# Minibinder variants against a Desulfovibrionaceae response regulator receiver protein

Target sequence: MKIMIVEKDLEFREHLALRLESAGLTVSESGNLQEAEKLARKSNSELDCVVLGLSGFGRSSLEFMENISTAVPELKVVLINRHNKIPLSIEAMNLGACAEISVPVDIAALAKTLHRCCSGCADKEH

Starting binder: QKYYEKFGISDKEFKRLIREFMRKNRPKMSKSMQKTLENLKKQGLTEKTLIEFKNLIKDFKANQ

All structures and outcomes here are computed, not measured, with each effect judged by comparing predicted interfaces.

## 1. Position 57

The first variant has methionine in place of Ile57, a residue in the binder's fourth helix that rests against the target's Ile90 and Met93. The swap is predicted to improve binding, and this variant becomes the parent, the design on which further swaps are made. Met57 keeps the same partners, so its longer, flexible side chain probably just fits this hydrophobic patch better.

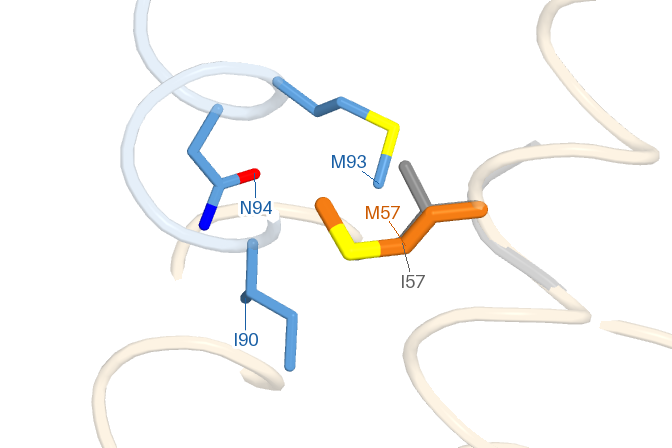
Methionine in place of Ile57 near Ile90, Met93 and Asn94, with the old side chain gray, the new one orange and target residues blue. Each close-up shows one of several predicted models, with close polar atoms joined by dashes; some don't hold up in repeat predictions, and the text doesn't count them.

## 2. Positions 24 and 61

Tyrosine goes in place of Lys24 and histidine in place of Lys61. Lys24, in the second helix, hydrogen-bonds to the backbone of the target's Asn94. Lys61, in the fourth, bonds to the target backbone at Met93 and Ala97 and lies against Cys98, while its own backbone bonds to the target's Arg116.

The pair is predicted to impair binding severely, leaving no reliable pose. Rings may be unable to reach backbone carbonyls as a flexible lysine does, though either swap could be responsible.

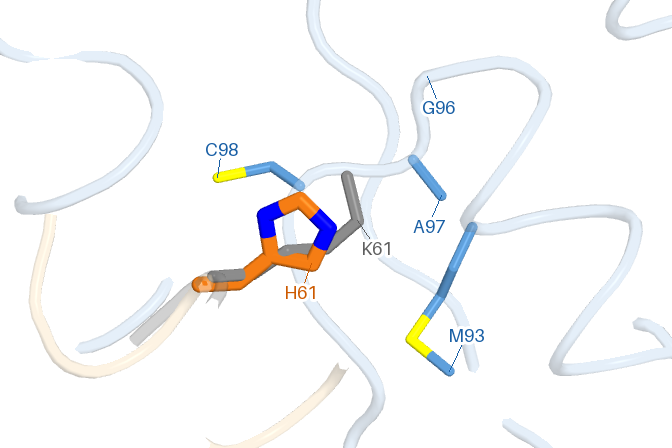
Histidine in place of Lys61, beside the target's Met93, Gly96, Ala97 and Cys98.

## 3. Positions 21, 61 and 62

This variant has tyrosine in place of Phe21, phenylalanine in place of Lys61 and leucine in place of Ala62. Phe21 grazes the target's Asn94, Ala62 grazes its Arg116, and Lys61 bonds to its backbone.

Predicted binding is greatly impaired, and the binder cannot be placed with confidence. Phenylalanine cannot make lysine's side-chain hydrogen bonds, a plausible but unisolated cause.

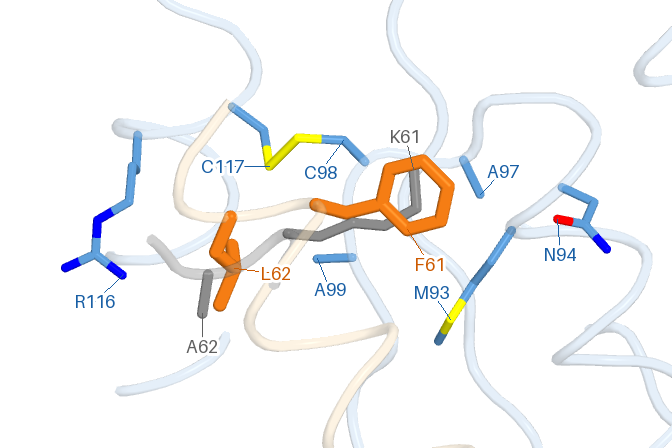
Phenylalanine in place of Lys61 and leucine in place of Ala62, near the target's Met93, Ala97, Cys98 and Arg116.

## 4. Position 62

Leucine in place of Ala62, which just brushes the target's Arg116, is now the only swap. It is predicted to impair binding. Leu62 makes no more of Arg116 than alanine does, while the binder's Lys58 leaves the target's Glu100 and its Leu50 gains the target's Ile90. The extra bulk may shift the fourth helix unfavorably.

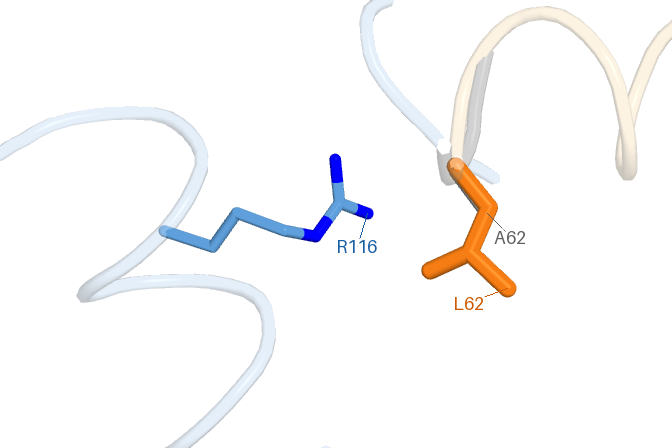
Leucine in place of Ala62, next to the target's Arg116.

## 5. Positions 17, 21 and 58

The swaps are glutamate in place of Leu17, histidine in place of Phe21 and glutamine in place of Lys58. Leu17, in the second helix, sits on the target's Ile90 and Glu91 and bonds through its backbone to Asn94. Phe21 skims that asparagine, and Lys58 lies along the target's Met93 and Glu100.

Together they are predicted to impair binding badly, and no trustworthy pose emerges. A carboxylate between hydrophobic Ile90 and acidic Glu91 is one likely problem.

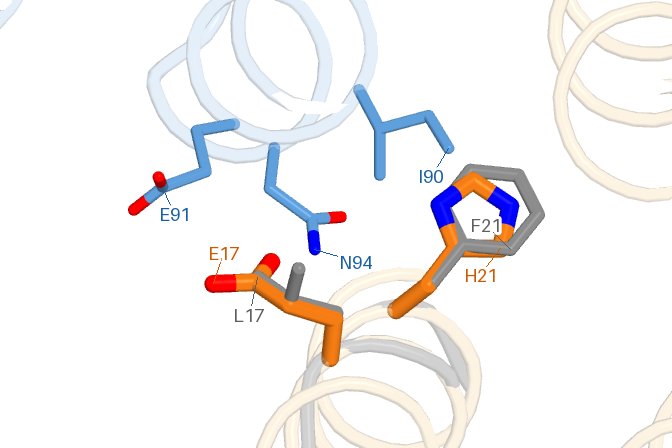
Glutamate in place of Leu17 and histidine in place of Phe21, overlaid on the parent's pose by the target's Ile90, Glu91 and Asn94.

## 6. Position 57

Serine goes in place of Met57, which covers the target's Ile90 and Met93. This alone is predicted to impair binding drastically, with no dependable pose. Small, polar serine presumably leaves the hydrophobic patch unfilled.

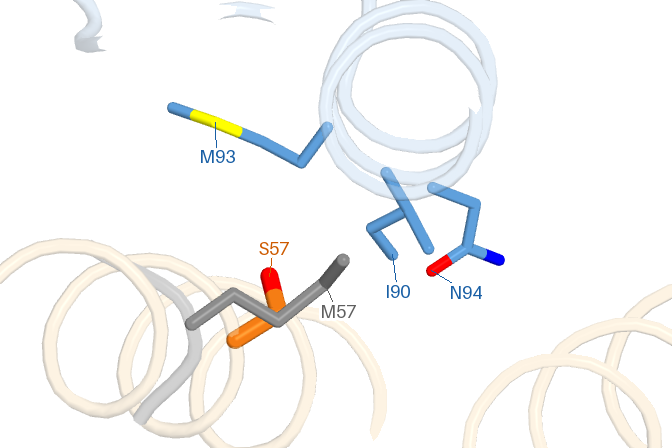
Serine in place of Met57, facing the target's Ile90, Met93 and Asn94.

## 7. Positions 11, 41 and 54

This variant has asparagine in place of Asp11, leucine in place of Lys41 and histidine in place of Lys54. The first two positions make no lasting target contact. Lys54, in the fourth helix, leans on the target's Ile86 and Ile90 and forms a salt bridge with Glu100.

The combination is predicted to improve binding and becomes the parent. His54 keeps both isoleucines, also meets the target's Ser89, and hydrogen-bonds to Ser89 and Glu100. The binder's Lys61 no longer presses against Ala97. Asn11 and Leu41 stay clear of the target. A ring that both packs and hydrogen-bonds seems suited to this mixed site, but histidine's share of the gain is not isolated.

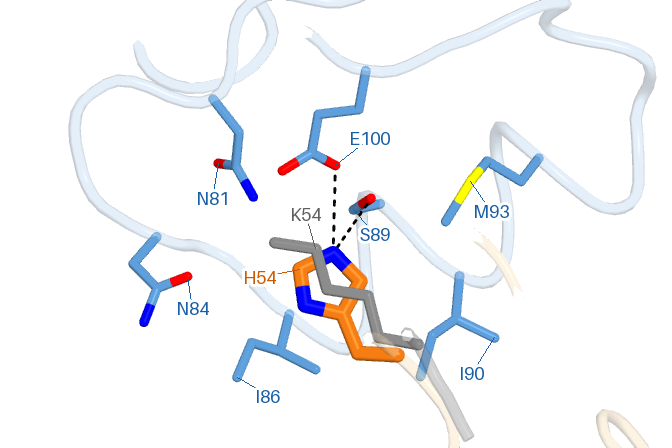
Histidine in place of Lys54, among the target's Ile86, Ser89, Ile90 and Glu100.

## 8. Positions 17 and 54

Histidine goes in place of Leu17, which touches the target's Ile90 and Glu91, and tryptophan in place of His54, which spans its Ile86, Ser89, Ile90 and Glu100.

Predicted binding is essentially unchanged, so the parent stays. His17 keeps leucine's contacts. Trp54 preserves the hydrogen bonds to Ser89 and Glu100 but packs against Asn84, Ile86 and Glu100, leaving Ile90. Both swaps may be tolerated, or their effects may cancel.

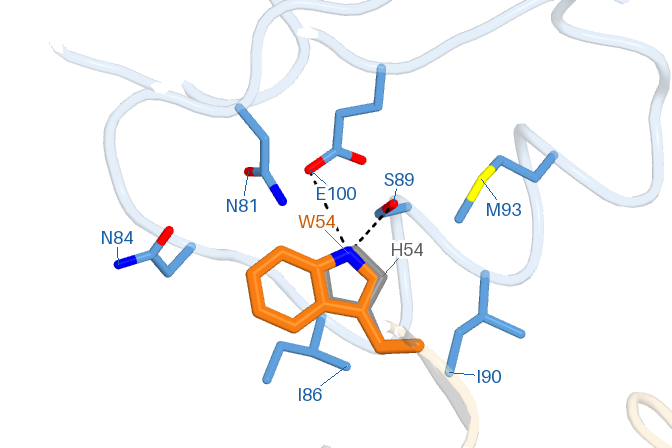
Tryptophan in place of His54, with the target's Asn84, Ile86, Ser89, Ile90 and Glu100.

## 9. Positions 9 and 57

Here leucine is in place of Ile9, a loop residue against the target's Pro87, and asparagine is in place of Met57, over its Ile90 and Met93. The variant is predicted to impair binding sharply.

Leu9 still meets Pro87, but Asn57 loses Ile90. The binder's Leu17 also loses its bond to Asn94, and its Lys61 lets go of Cys98 and Arg116. Given the serine result, the short, polar side chain at 57 is the likelier cause.

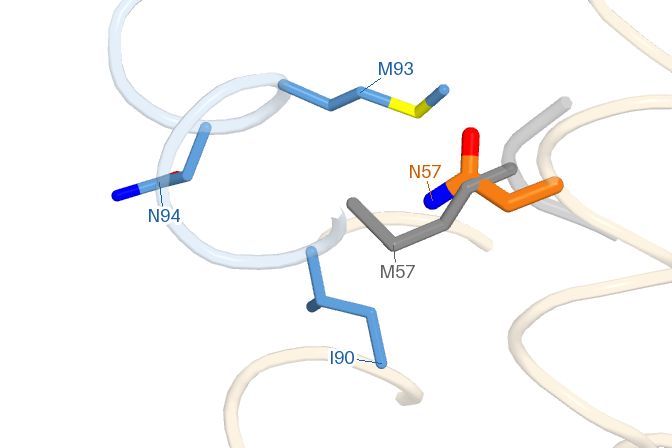
Asparagine in place of Met57, near the target's Ile90, Met93 and Asn94.

## 10. Positions 17 and 50

Phenylalanine goes in place of Leu17, on the target's Ile90 and Glu91, and lysine in place of Leu50, which touches its Ile86 from the fourth helix. The pair is predicted to impair binding heavily.

Phe17 retains leucine's contacts, and Lys50 reaches Pro87 as well as Ile86, so the contacts do not explain the drop. A charge on that nonpolar surface may be costly, or the phenyl ring may fit poorly.

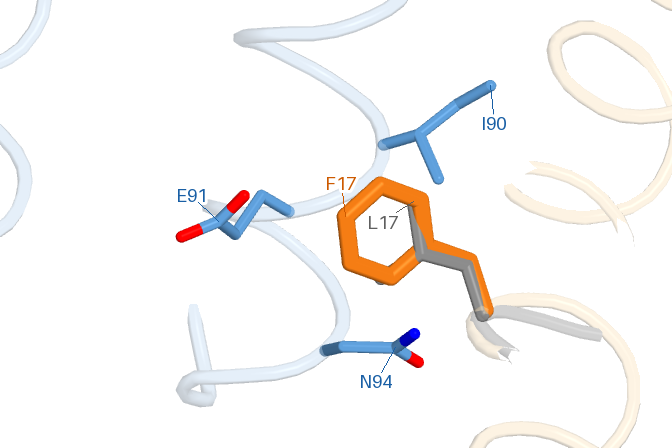
Phenylalanine in place of Leu17, beside the target's Ile90, Glu91 and Asn94.

## 11. Positions 57, 58 and 62

The variant has phenylalanine in place of Met57, histidine in place of Lys58 and glutamate in place of Ala62. Met57 contacts the target's Ile90 and Met93, Lys58 its Met93 and Glu100, and Ala62 only the edge of its Arg116.

Binding is predicted to be much impaired, and the pose becomes uncertain. A rigid ring may not fit where methionine does, but the other swaps could also be to blame.

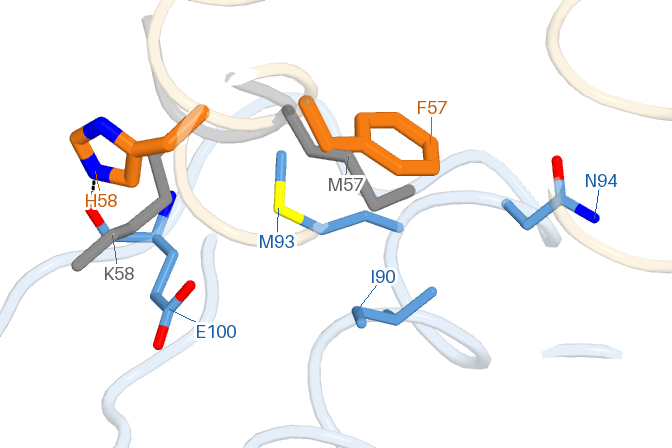
Phenylalanine in place of Met57 and histidine in place of Lys58, near the target's Ile90, Met93 and Glu100.

## 12. Position 57

Valine goes in place of Met57, against the target's Ile90 and Met93. The swap is predicted to impair binding, though less than serine does. Val57 reaches only Met93, while the binder's Leu17 loses its bond to Asn94 and its His54 stops resting on Ser89. The position appears to need length as well as hydrophobicity.

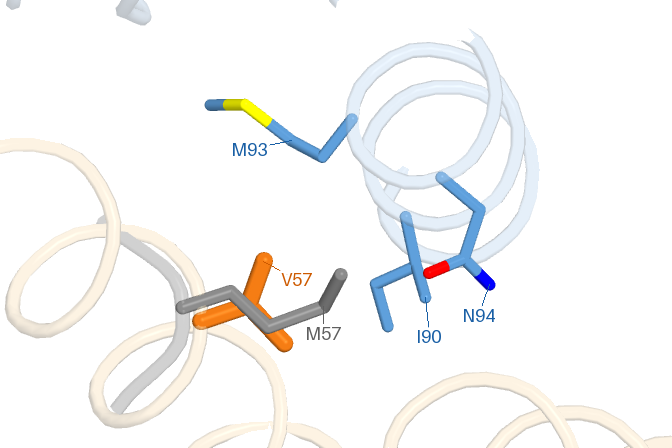
Valine in place of Met57, opposite the target's Ile90, Met93 and Asn94.

## 13. Positions 34 and 52

Lysine goes in place of both Gln34, in the third helix, and Glu52, in the fourth. Neither residue touches the target consistently. The prediction is for about the same binding, and the parent is kept. The new lysines also stay off the interface, probably explaining why the added charge matters little.

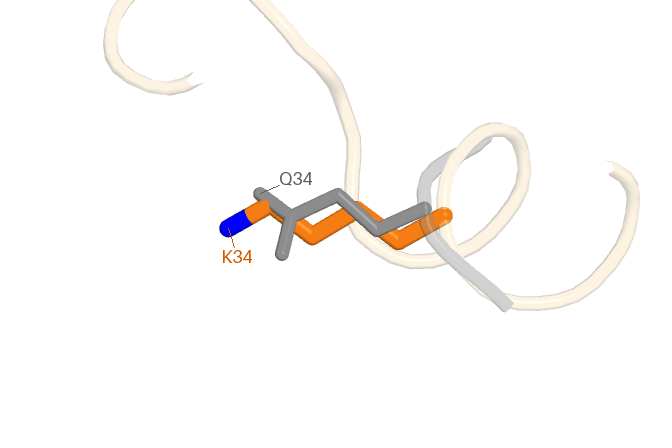
Lysine in place of Gln34, with no target residue close enough to be drawn.

## 14. Positions 17, 28 and 50

The swaps are tyrosine in place of Leu17, isoleucine in place of Lys28 and phenylalanine in place of Leu50. Leu17 meets the target's Ile90, Glu91 and Asn94, Leu50 meets its Ile86, and Lys28 has no regular partner.

A large impairment of binding is predicted. Tyr17 gains a hydrogen bond to Glu91 but loses the one to Asn94, and Ile28 remains away from the target. Phe50 spreads over Ile86, Pro87 and Ile90, while the binder's His54 loses Ile90. The larger rings may crowd neighboring contacts.

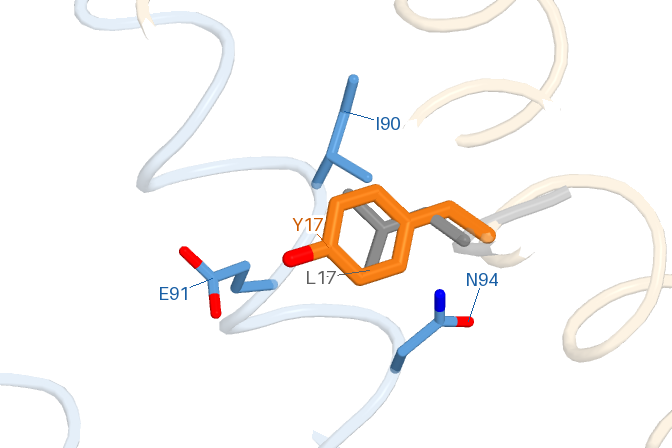
Tyrosine in place of Leu17, next to the target's Ile90, Glu91 and Asn94.

## 15. Positions 1 and 20

Serine goes in place of Gln1, which has no stable target contact, and isoleucine in place of Glu20, which grazes the target's Asn94 from the second helix. These swaps are predicted to improve binding, giving a new parent.

Ile20 settles against Asn94, while Ser1 stays free of the target. Closer nonpolar packing at 20 is the likelier explanation, although neither swap is tested alone.

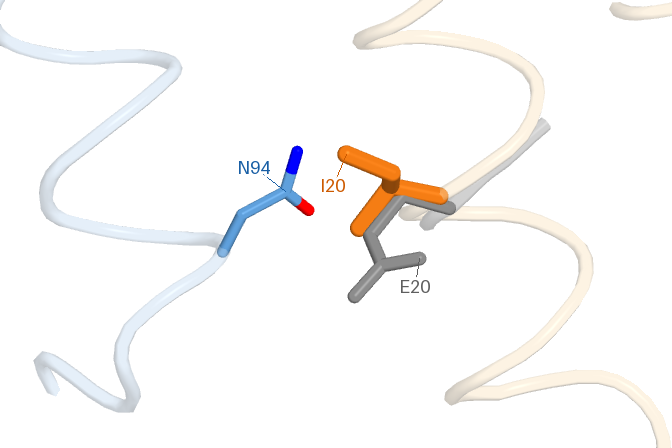
Isoleucine in place of Glu20, beside the target's Asn94.

## 16. Positions 20, 53 and 61

This variant has histidine in place of Ile20, tyrosine in place of Phe53 and tryptophan in place of Lys61. Ile20 lies on the target's Asn94 and Phe53 on its Ile90, while Lys61 bonds to its backbone at Met93 and Ala97.

The set is predicted to impair binding profoundly, with no convincing pose. Again a ring at 61 accompanies the loss, though added polarity at 20 or 53 may contribute.

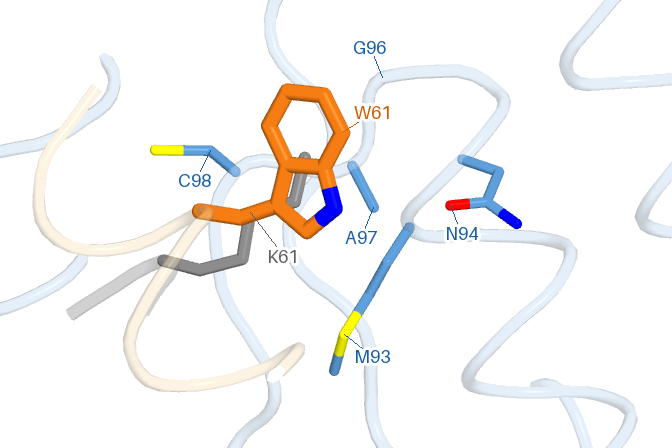
Tryptophan in place of Lys61, near the target's Met93, Gly96, Ala97 and Cys98.

## 17. Positions 24, 54 and 62

Histidine goes in place of Lys24, glutamate in place of His54 and isoleucine in place of Ala62. Lys24 bonds to the target's Asn94 backbone, His54 bonds to its Ser89 and Glu100, and Ala62 skirts its Arg116.

Predicted binding is strongly impaired, and the model finds no secure placement. Glu54 would face the like charge of Glu100, but the other swaps may hurt too.

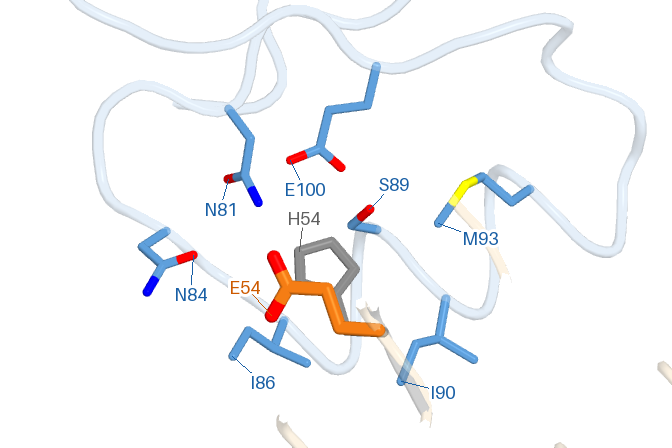
Glutamate in place of His54, overlaid on the parent's pose near the target's Ile86, Ser89, Ile90 and Glu100.

## 18. Positions 7, 20 and 21

The swaps are methionine in place of Phe7, valine in place of Ile20 and isoleucine in place of Phe21. Phe7, in the first helix, brushes the target's Pro87. Ile20 rests on its Asn94, which Phe21 only skims.

This variant is predicted to impair binding. Met7 remains marginal, and Ile21 closes on Asn94 as Val20 draws back. The binder's Leu17 loses its bond to Asn94, and its His54 no longer packs against Ser89. Contact from 21 may be a poor substitute for contact from 20.

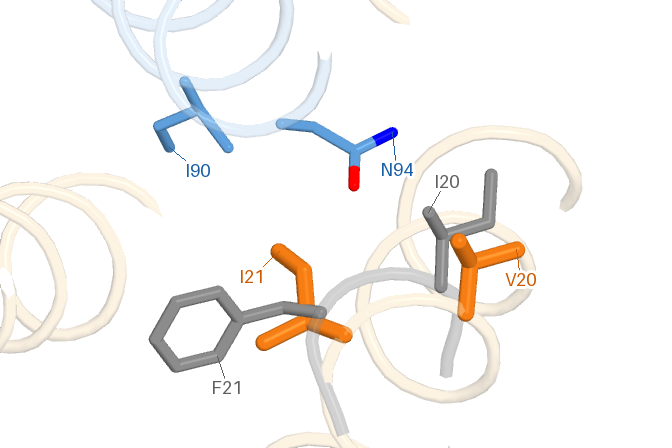
Valine in place of Ile20 and isoleucine in place of Phe21, by the target's Ile90 and Asn94.

## 19. Positions 17 and 20

Isoleucine goes in place of Leu17, on the target's Ile90 and Glu91, and leucine in place of Ile20, on its Asn94. The exchange is predicted to impair binding.

Ile17 now touches Asn94 but lacks the backbone bond to it, Leu20 hardly reaches it, and the binder's Leu50 picks up Ile90. Since the residues are isomers, side-chain shape is the probable cause.

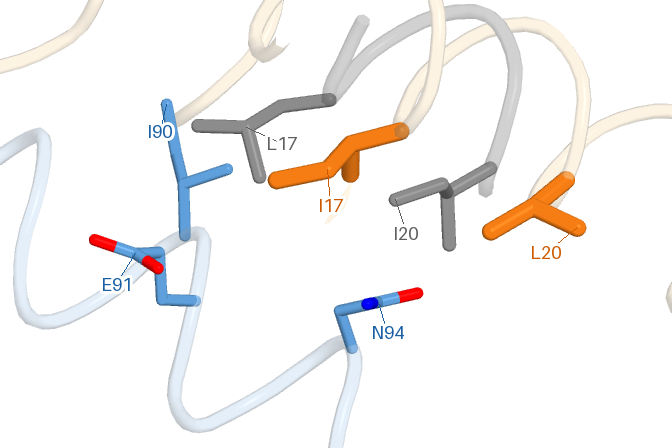
Isoleucine in place of Leu17 and leucine in place of Ile20, near the target's Ile90, Glu91 and Asn94.

## The best design and what the target favors

Variant 15 is the best overall, carrying Ser1, Asn11, Ile20, Leu41, His54 and Met57. It is predicted to bind far better than the starting binder, with a confidently modelled interface.

Final binder: SKYYEKFGISNKEFKRLIRIFMRKNRPKMSKSMQKTLENLLKQGLTEKTLIEFHNLMKDFKANQ

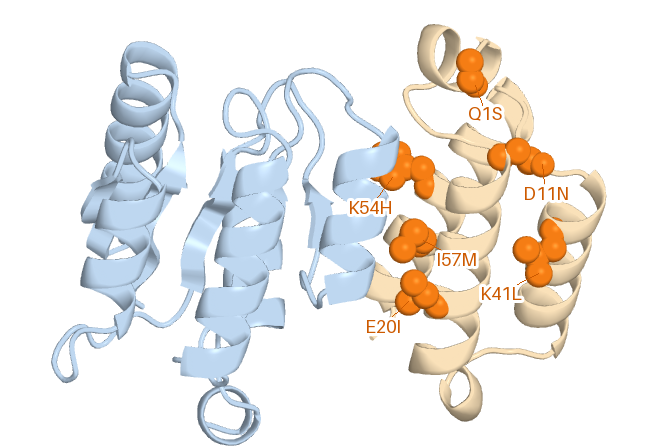
The whole final complex, with the target pale blue, the binder pale orange and side chains that differ from the start as orange spheres.

The predictions favor laying the binder's second and fourth helices along the target helix that runs from Ile86 to Asn94. The clearest preference is at binder position 57, where a long, flexible, hydrophobic side chain covers the target's Ile90 and Met93. Methionine does better there than isoleucine, valine or serine. The binder's Ile9, Leu17, Leu50 and Phe53 extend this nonpolar cover over the target's Ile86, Pro87 and Ile90, and its Ile20 fits against Asn94.

Around that core, the predictions favor a side chain at binder position 54 that both packs and hydrogen-bonds to the target's Ser89 and Glu100, such as histidine or possibly tryptophan. They also favor keeping the binder's Lys24 and Lys61 for bonds to the target backbone, and its Lys58 alongside Met93 and Glu100.

Short or polar residues at binder position 57 and extra bulk at 62 are best avoided. Variants with rings at 24, 57 or 61, acids at 17 or 54, phenylalanine or tyrosine at 17, or lysine or phenylalanine at 50 also fare poorly in the predictions, though each of those swaps is seen only alongside others.